Fitting a minibinder to a CopG family protein

A lysine stands out on the target's helical binding face: both helices of the starting binder pack against it, and a binder glutamate pairs with its charge. The target is a ribbon-helix-helix protein of the CopG family from Streptococcus, and the minibinder has 72 residues. All structures and binding effects here are computed and would need confirming by experiment.

Target sequence: MAEKKQKTLNIRLSLTEKEQLDKLAKDKGLKVSDYVRSILFSDVIQDDVQSNEDVMHILKTELEEKNKQIENLQELLKNQQILSLESNKEKVLLLEEKRGFWTRLFKKRS

Starting binder: SNNDRRRRAQRRQLKKILATIRKRISEVEDIIAILKAHGGPTADPLLRTARSYYATFKALEREALRRIAALA

In silico complex, binder last:
Amino acid sequence: MAEKKQKTLNIRLSLTEKEQLDKLAKDKGLKVSDYVRSILFSDVIQDDVQSNEDVMHILKTELEEKNKQIENLQELLKNQQILSLESNKEKVLLLEEKRGFWTRLFKKRS
Amino acid sequence: SNNDRRRRAQRRQLKKILATIRKRISEVEDIIAILKAHGGPTADPLLRTARSYYATFKALEREALRRIAALA
Repeated sequence: MAEKKQKTLNIRLSLTEKEQLDKLAKDKGLKVSDYVRSILFSDVIQDDVQSNEDVMHILKTELEEKNKQIENLQELLKNQQILSLESNKEKVLLLEEKRGFWTRLFKKRS
Repeated sequence: SNNDRRRRAQRRQLKKILATIRKRISEVEDIIAILKAHGGPTADPLLRTARSYYATFKALEREALRRIAALA
């Protein structure tokens, strides 16, 4: 079967990314190029269980980040509520002072 | 007045928080769709977690909207 000429894709990777890619390909018994092709085009007949597990790991990591984001949002809303309550306390105290003034004034009349 | 400036600032802060919540809801909706498409015993516990976080983000959205309305 004649092989058609293909263009080369060059990608710059960090040392850590290269090491992870080499390990992932080795774990599947594939050349790095074949492993990358299997991920990008999803036409590999090999270990679909490992590819599914990689996706699930990514999603688990995203959900852990969502838990942190929930905690941060709860804290932001707590802090906003504290500021709102403090402003309301000042307003109530001012109204009570006015009410007390008028109460004293009216008692003198009677 | 100083109180009007504070109310507007709090309202703006809440609208930013609301926008962030809505972005997170959209992200969780995508995670749920992917988990539903995959299915199986590995996806099931993650799907339960994703749905729990979705409900939590929706509750935060309702609370932010309630507070924005109270400051209008």

That lysine is the target's Lys66. Around it, the binder covers a strip of target leucines and isoleucine, with polar contacts toward either end. Each round makes one or more swaps in the running best, at first the starting binder. Swaps always refer to binder residues.

Round 1 tries p.Pro45Arg in the binder's second helix, where the proline has no steady target contact. Colleagues disagree over whether this variant binds more poorly than the running best. What is predicted?

Result: Much poorer binding. The variant cannot be placed reliably on the target. No lost contact explains this, though proline may help shape the start of the helix.

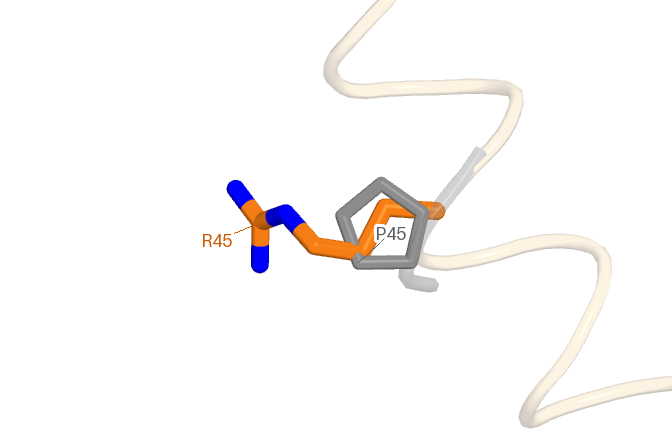
The p.Pro45Arg swap, with no target residue near enough to draw; close-ups show old side chains in gray, new ones in orange and target residues in blue. These views use one predicted model apiece and draw its polar contacts as dashes; the text goes by what most predictions agree on, which may be fewer bonds.

Round 2 tries p.Thr56Leu in the second helix, where threonine rests on target Ile70. Is this predicted to improve on the running best?

Result: No, it is a step backward. Leucine keeps target Ile70 and also reaches Phe106. The contacts do not explain the decline, though the larger side chain may fit less comfortably.

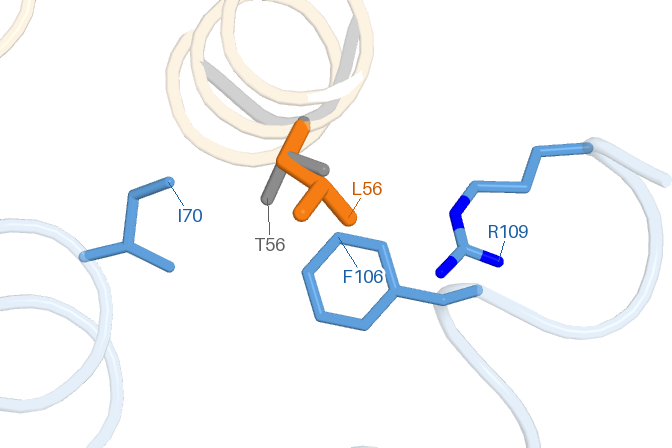
The p.Thr56Leu swap with target Ile70, Phe106 and Arg109.

Round 3 tries p.Tyr53Phe. This second-helix tyrosine lies against target Leu63, Lys66, Asn67 and Ile70. In which direction does the swap push predicted binding?

Result: Sharply downward, with no dependable binding arrangement. Only a hydroxyl is removed, so a polar group may matter here, although the tyrosine shows no hydrogen bond to the target.

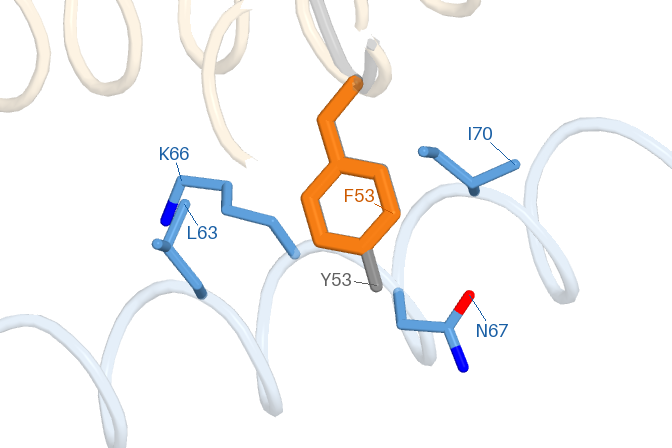
The p.Tyr53Phe swap with target Leu63, Lys66, Asn67 and Ile70.

Round 4 tries p.Leu35Val/p.Ala50Trp. The first-helix leucine touches target Met56 and Leu59, and the second-helix alanine touches target Leu63. Would the variant be a stronger or a weaker candidate?

Result: Much weaker, the prediction suggests, and its placement is uncertain. Valine may fall short of its partners, or tryptophan may overfill the alanine's space; the effects cannot be separated.

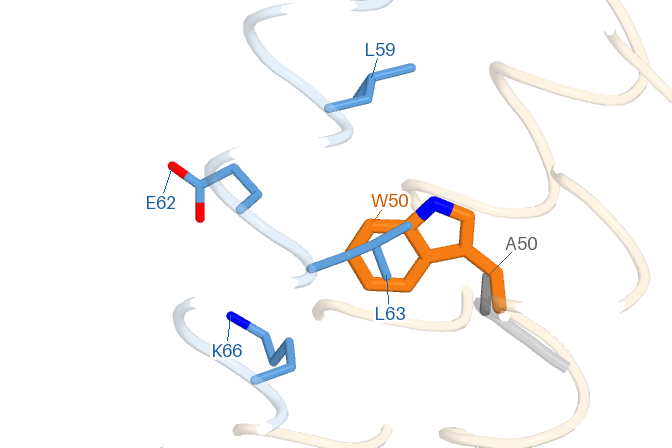
The p.Ala50Trp swap with target Leu59, Glu62, Leu63 and Lys66.

Round 5 tries p.Leu14Val/p.Ala50Leu. The leucine, in the first helix, packs against target Gln80, while the alanine meets target Leu63. Is complex formation predicted to be favoured or disfavoured?

Result: Strongly disfavoured, with no convincing model of the complex. Crowding at binder position 50 would fit this round and the previous one, but each also shortens a contacting leucine.

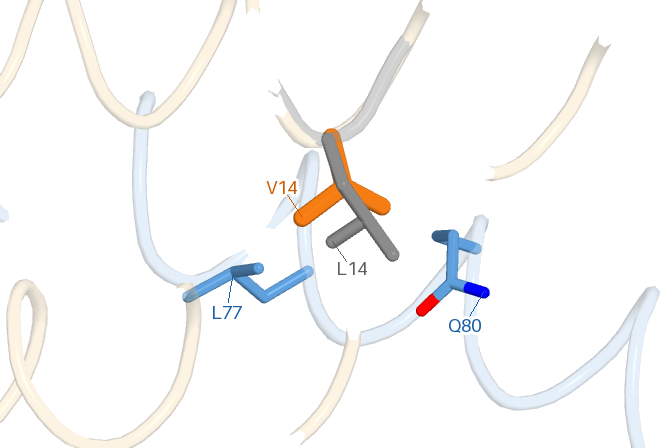
The p.Leu14Val swap with target Leu77 and Gln80.

Round 6 tries p.Phe57Trp. This second-helix phenylalanine covers target Lys66, Ile70 and Leu73. One colleague expects poorer binding and another doubts it. Whom does the prediction support?

Result: The first, by a wide margin. The variant finds no reliable seat, perhaps because tryptophan's double ring is too large for this central space.

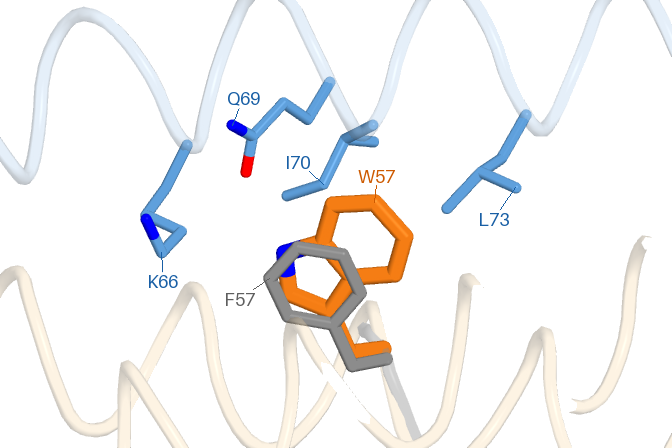
The p.Phe57Trp swap with target Lys66, Gln69, Ile70 and Leu73.

Round 7 tries p.Leu46Arg/p.Leu60Met in the second helix. Binder Leu46 touches target Lys60 and Leu63, and binder Leu60 touches target Leu73. Is an improvement predicted?

Result: No, the two designs are roughly equal, and the running best stays. The binder sits differently, with its arginine hydrogen-bonded to target Gln80 and its methionine against target Leu59, Glu62 and Leu63. The tie therefore says little about either swap in the original arrangement.

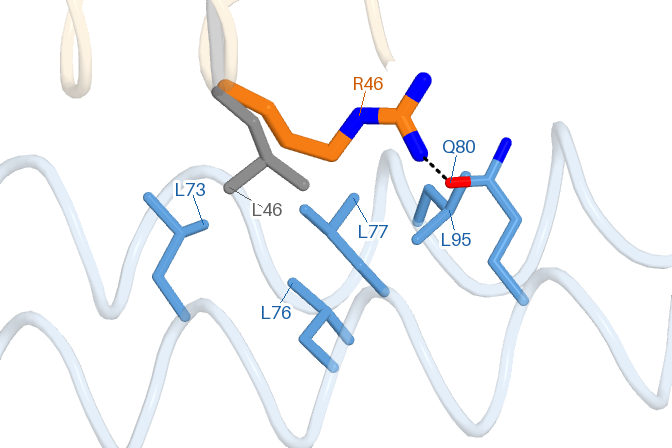
The p.Leu46Arg swap in the variant's pose, with target Leu73, Leu76, Leu77 and Gln80.

Round 8 tries p.Leu14Ser/p.His38Gln in the first helix. The leucine rests on target Gln80; the histidine hydrogen-bonds to target Asn52 and packs against Met56. Which way does predicted binding move?

Result: Downward, and the binder's position becomes uncertain. Both replacements offer less surface for packing, and either could be responsible.

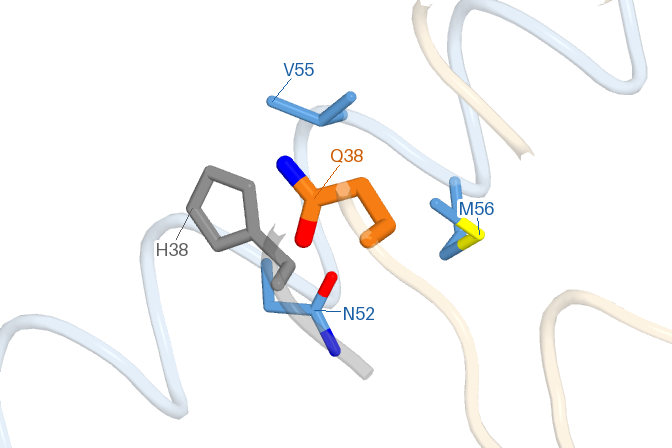
The p.His38Gln swap with target Asn52, Val55 and Met56.

Round 9 tries p.Leu60His, replacing the second-helix leucine that meets target Leu73. Does this make a stronger or a weaker candidate?

Result: Weaker, according to the prediction, with no trustworthy pose. A polar ring is probably a poor partner for this hydrophobic stretch.

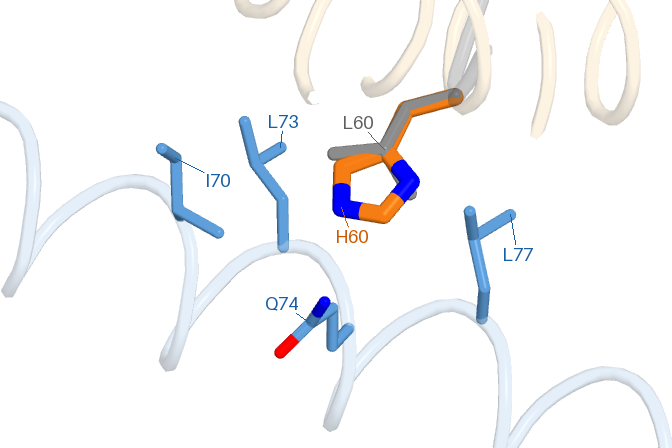
The p.Leu60His swap with target Ile70, Leu73, Gln74 and Leu77.

Round 10 tries p.Glu63Arg/p.Arg67Gln in the second helix. The glutamate has no steady target contact. The arginine packs against target Leu77 and Gln81, and hydrogen-bonds to Gln80, Gln81 and the Leu77 backbone. Is complex formation predicted to be favoured or disfavoured?

Result: Favoured, and both swaps enter the running best. Binder Arg63 packs against target Leu77, while binder Gln67 touches target Gln81 and hydrogen-bonds to it and to the backbone at Leu77 and Gln81. Elsewhere, binder Arg7 bonds to target Asn88, binder Gln10 shifts from target Ser84 to Leu83 and Ser87, and binder Thr42 leaves target Met56. Arginine's long stem may cover the leucine while glutamine preserves polar contacts, but neither swap can be credited alone.

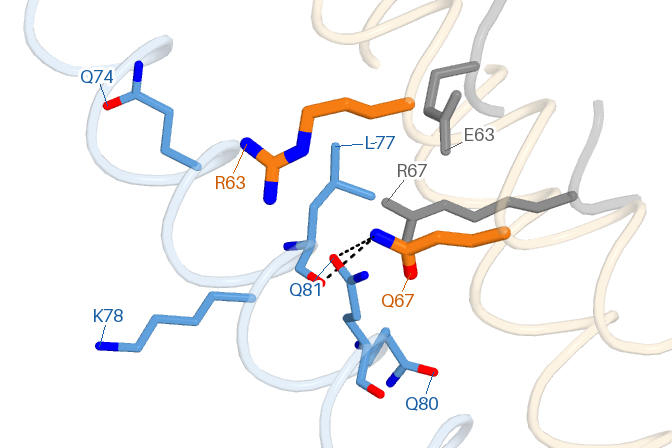
The p.Glu63Arg/p.Arg67Gln swaps with target Gln74, Leu77, Lys78, Gln80 and Gln81.

Round 11 tries p.Leu14Phe/p.Ala43Arg. The first-helix leucine contacts target Gln80, and the second-helix alanine just grazes target Met56. Colleagues are split on whether binding will be poorer. What does the prediction say?

Result: Far poorer, with no well-defined complex. Either larger side chain could crowd the interface. Valine, serine and phenylalanine at binder position 14 have all accompanied losses, though always with a second swap.

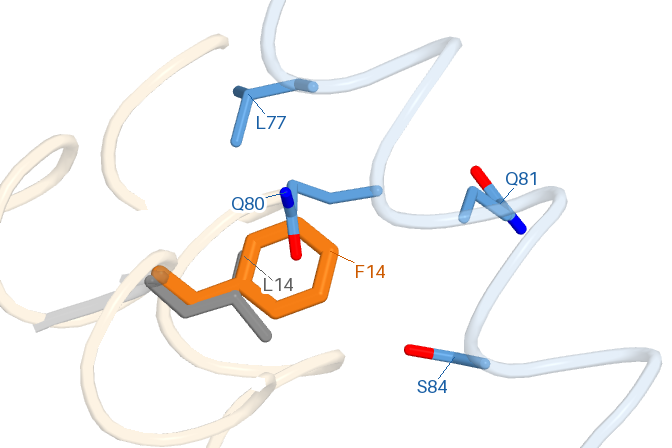
The p.Leu14Phe swap with target Leu77, Gln80, Gln81 and Ser84.

Round 12 tries p.Asn3Leu at the start of the first helix, where asparagine now hydrogen-bonds to target Glu90. Is the variant predicted to improve on the running best?

Result: Yes, and the swap is carried forward. Leucine packs against target Ser87, Glu90 and Lys91, and binder Arg7 gains a hydrogen bond to target Ser87. Even charged residues have hydrocarbon stems, and covering them may be worth more than an exposed hydrogen bond.

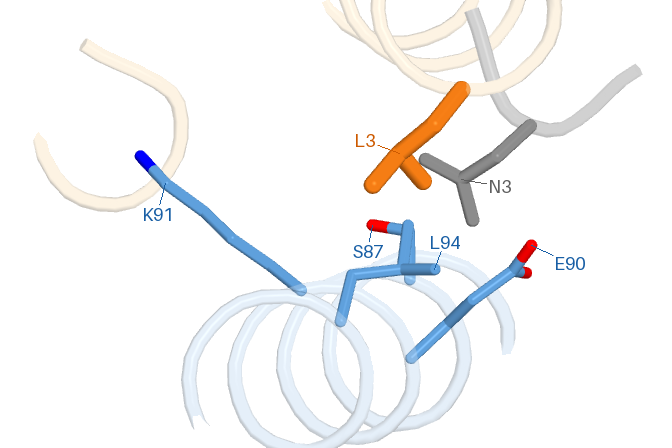
The p.Asn3Leu swap with target Ser87, Glu90, Lys91 and Leu94.

Round 13 tries p.His38Leu at the other end of that helix, where histidine bonds to target Asn52 and rests on Met56. In which direction does this push predicted binding?

Result: Upward, so the leucine joins the running best. It gives up the hydrogen bond and keeps target Met56. A nonpolar partner probably suits methionine better, which is also consistent with the decline of the glutamine-bearing pair in round 8.

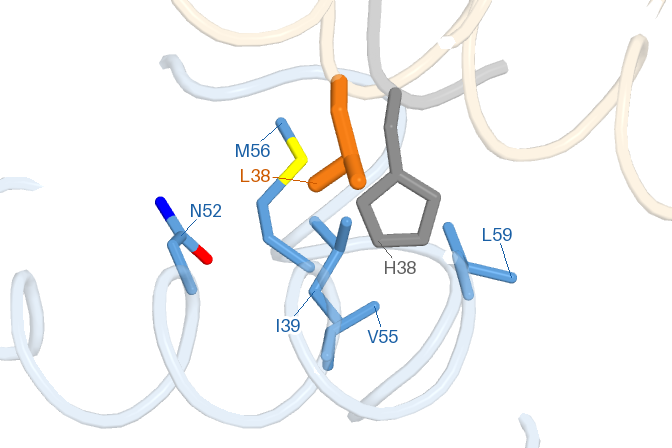
The p.His38Leu swap with target Asn52, Val55, Met56 and Leu59.

Round 14 tries p.Ala37Gln in the first helix, where alanine only brushes target Ile39. Would this be a stronger or a weaker candidate?

Result: Neither; predicted binding is equivalent, and the swap is not kept. Glutamine makes no steady target contact, though binder Thr42 regains target Met56. The position appears to be peripheral.

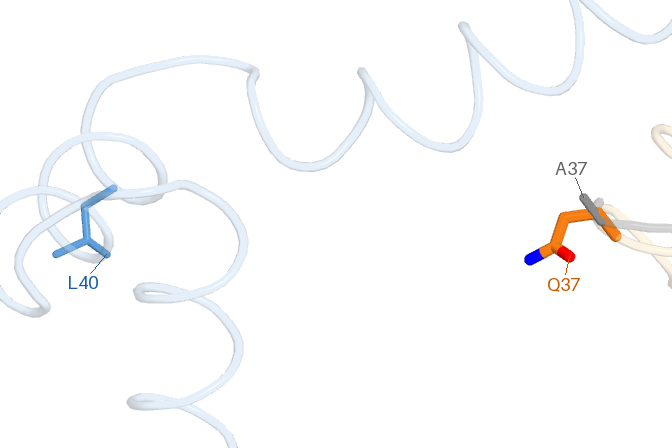
The p.Ala37Gln swap with target Leu40.

Round 15 tries p.Ile31Arg. This first-helix isoleucine packs against target Leu59 and Leu63. Is complex formation predicted to be favoured or disfavoured?

Result: Disfavoured. Arginine keeps target Leu59 and forms a salt bridge with Glu62, but loses Leu63. The charge pair apparently cannot make up for the lost hydrophobic packing.

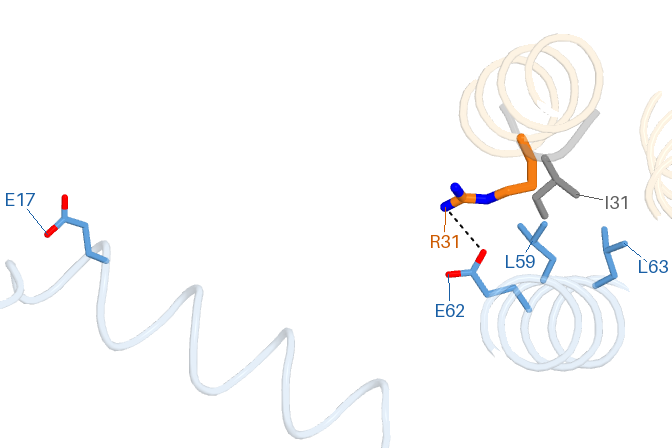
The p.Ile31Arg swap with target Leu59, Glu62 and Leu63.

Round 16 tries p.Gln10Ser. This first-helix glutamine packs against target Leu83 and hydrogen-bonds to its backbone and to Ser87. One colleague expects poorer binding and another does not. Whom does the prediction support?

Result: The second, since binding is comparable, and the running best stays. Serine only skims target Gln80 and Leu83, while binder Thr42 returns to target Met56. The glutamine's hydrogen bonds seem dispensable.

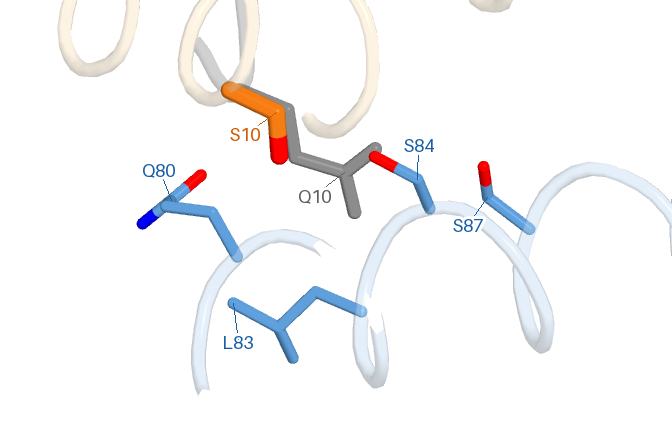
The p.Gln10Ser swap with target Gln80, Leu83, Ser84 and Ser87.

Round 17 tries p.Gln10Arg, replacing the same glutamine beside target Leu83 and Ser87. Is an improvement predicted?

Result: No, a large step backward. Arginine keeps both partners but not the backbone bond. Binder Arg7 loses target Ser87, and binder Ala64 gains target Leu77. Since serine manages without the backbone bond, added bulk or positive charge near binder Arg6 and Arg7 is the likelier cause.

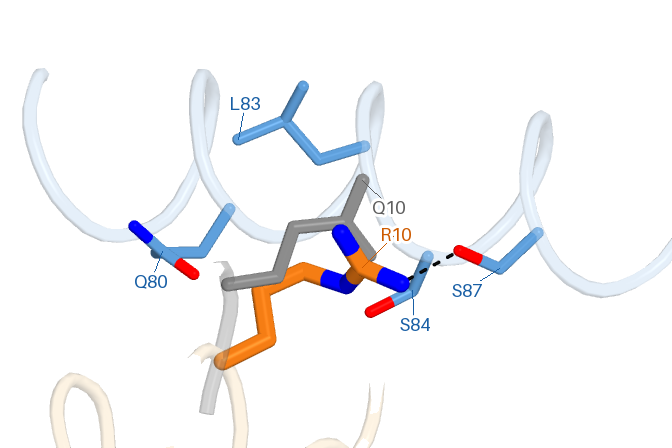
The p.Gln10Arg swap with target Gln80, Leu83, Ser84 and Ser87.

Round 18 tries p.Tyr53Thr/p.Phe57Leu in the second helix. The tyrosine touches target Leu63, Lys66, Asn67 and Ile70, and the phenylalanine touches target Lys66, Ile70 and Leu73. Which way does predicted binding move?

Result: It stays about level, and the pair is not kept. Threonine hydrogen-bonds to target Asn67, and leucine retains only target Ile70. The rings are evidently replaceable together in this design, perhaps because the new bond offsets lost packing. With round 3, this hints that a hydroxyl suits binder position 53.

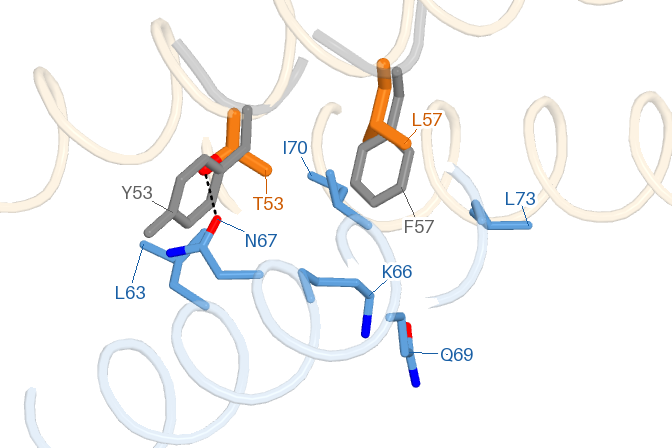
The p.Tyr53Thr/p.Phe57Leu swaps with target Leu63, Lys66, Asn67, Ile70 and Leu73.

The overall best is the round 13 design, carrying p.Asn3Leu/p.His38Leu/p.Glu63Arg/p.Arg67Gln. It is predicted to bind far better than the starting binder, with a confidently modelled interface.

Final binder: SNLDRRRRAQRRQLKKILATIRKRISEVEDIIAILKALGGPTADPLLRTARSYYATFKALERRALRQIAALA

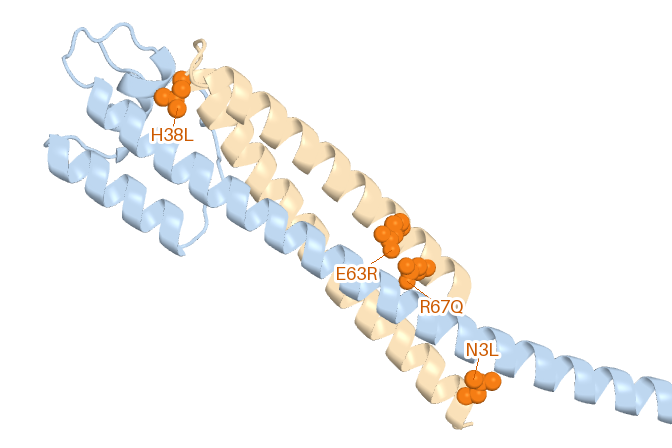
The final complex, with the target in pale blue, the binder in pale orange and side chains that differ from the start as orange spheres.

For this target, the predictions favor nonpolar cover along Met56, Leu59, Leu63, Ile70, Leu73 and Leu77. The binder supplies it through Ile17, Ile21, Ile31, Leu35, Leu46, Ala50, Tyr53, Phe57 and Leu60, while its Glu27 pairs with target Lys66 and its Leu14 rests on target Gln80. Several of these were never changed alone, so their individual worth is uncertain.

At the ends, the predictions favor leucine at binder positions 3 and 38, against target Ser87, Glu90 and Lys91 and against target Met56 respectively, even at the cost of hydrogen bonds. They favor binder Arg63 and Gln67 together beside target Leu77 and Gln81, a hydroxyl-bearing residue at binder position 53, and glutamine or serine at position 10.

They argue against arginine at binder positions 10, 31 and 45, histidine at 60, and enlarging Thr56 to leucine or Phe57 to tryptophan. Enlarging binder Ala50 or replacing Leu14 also looks risky, though that evidence comes only from paired swaps.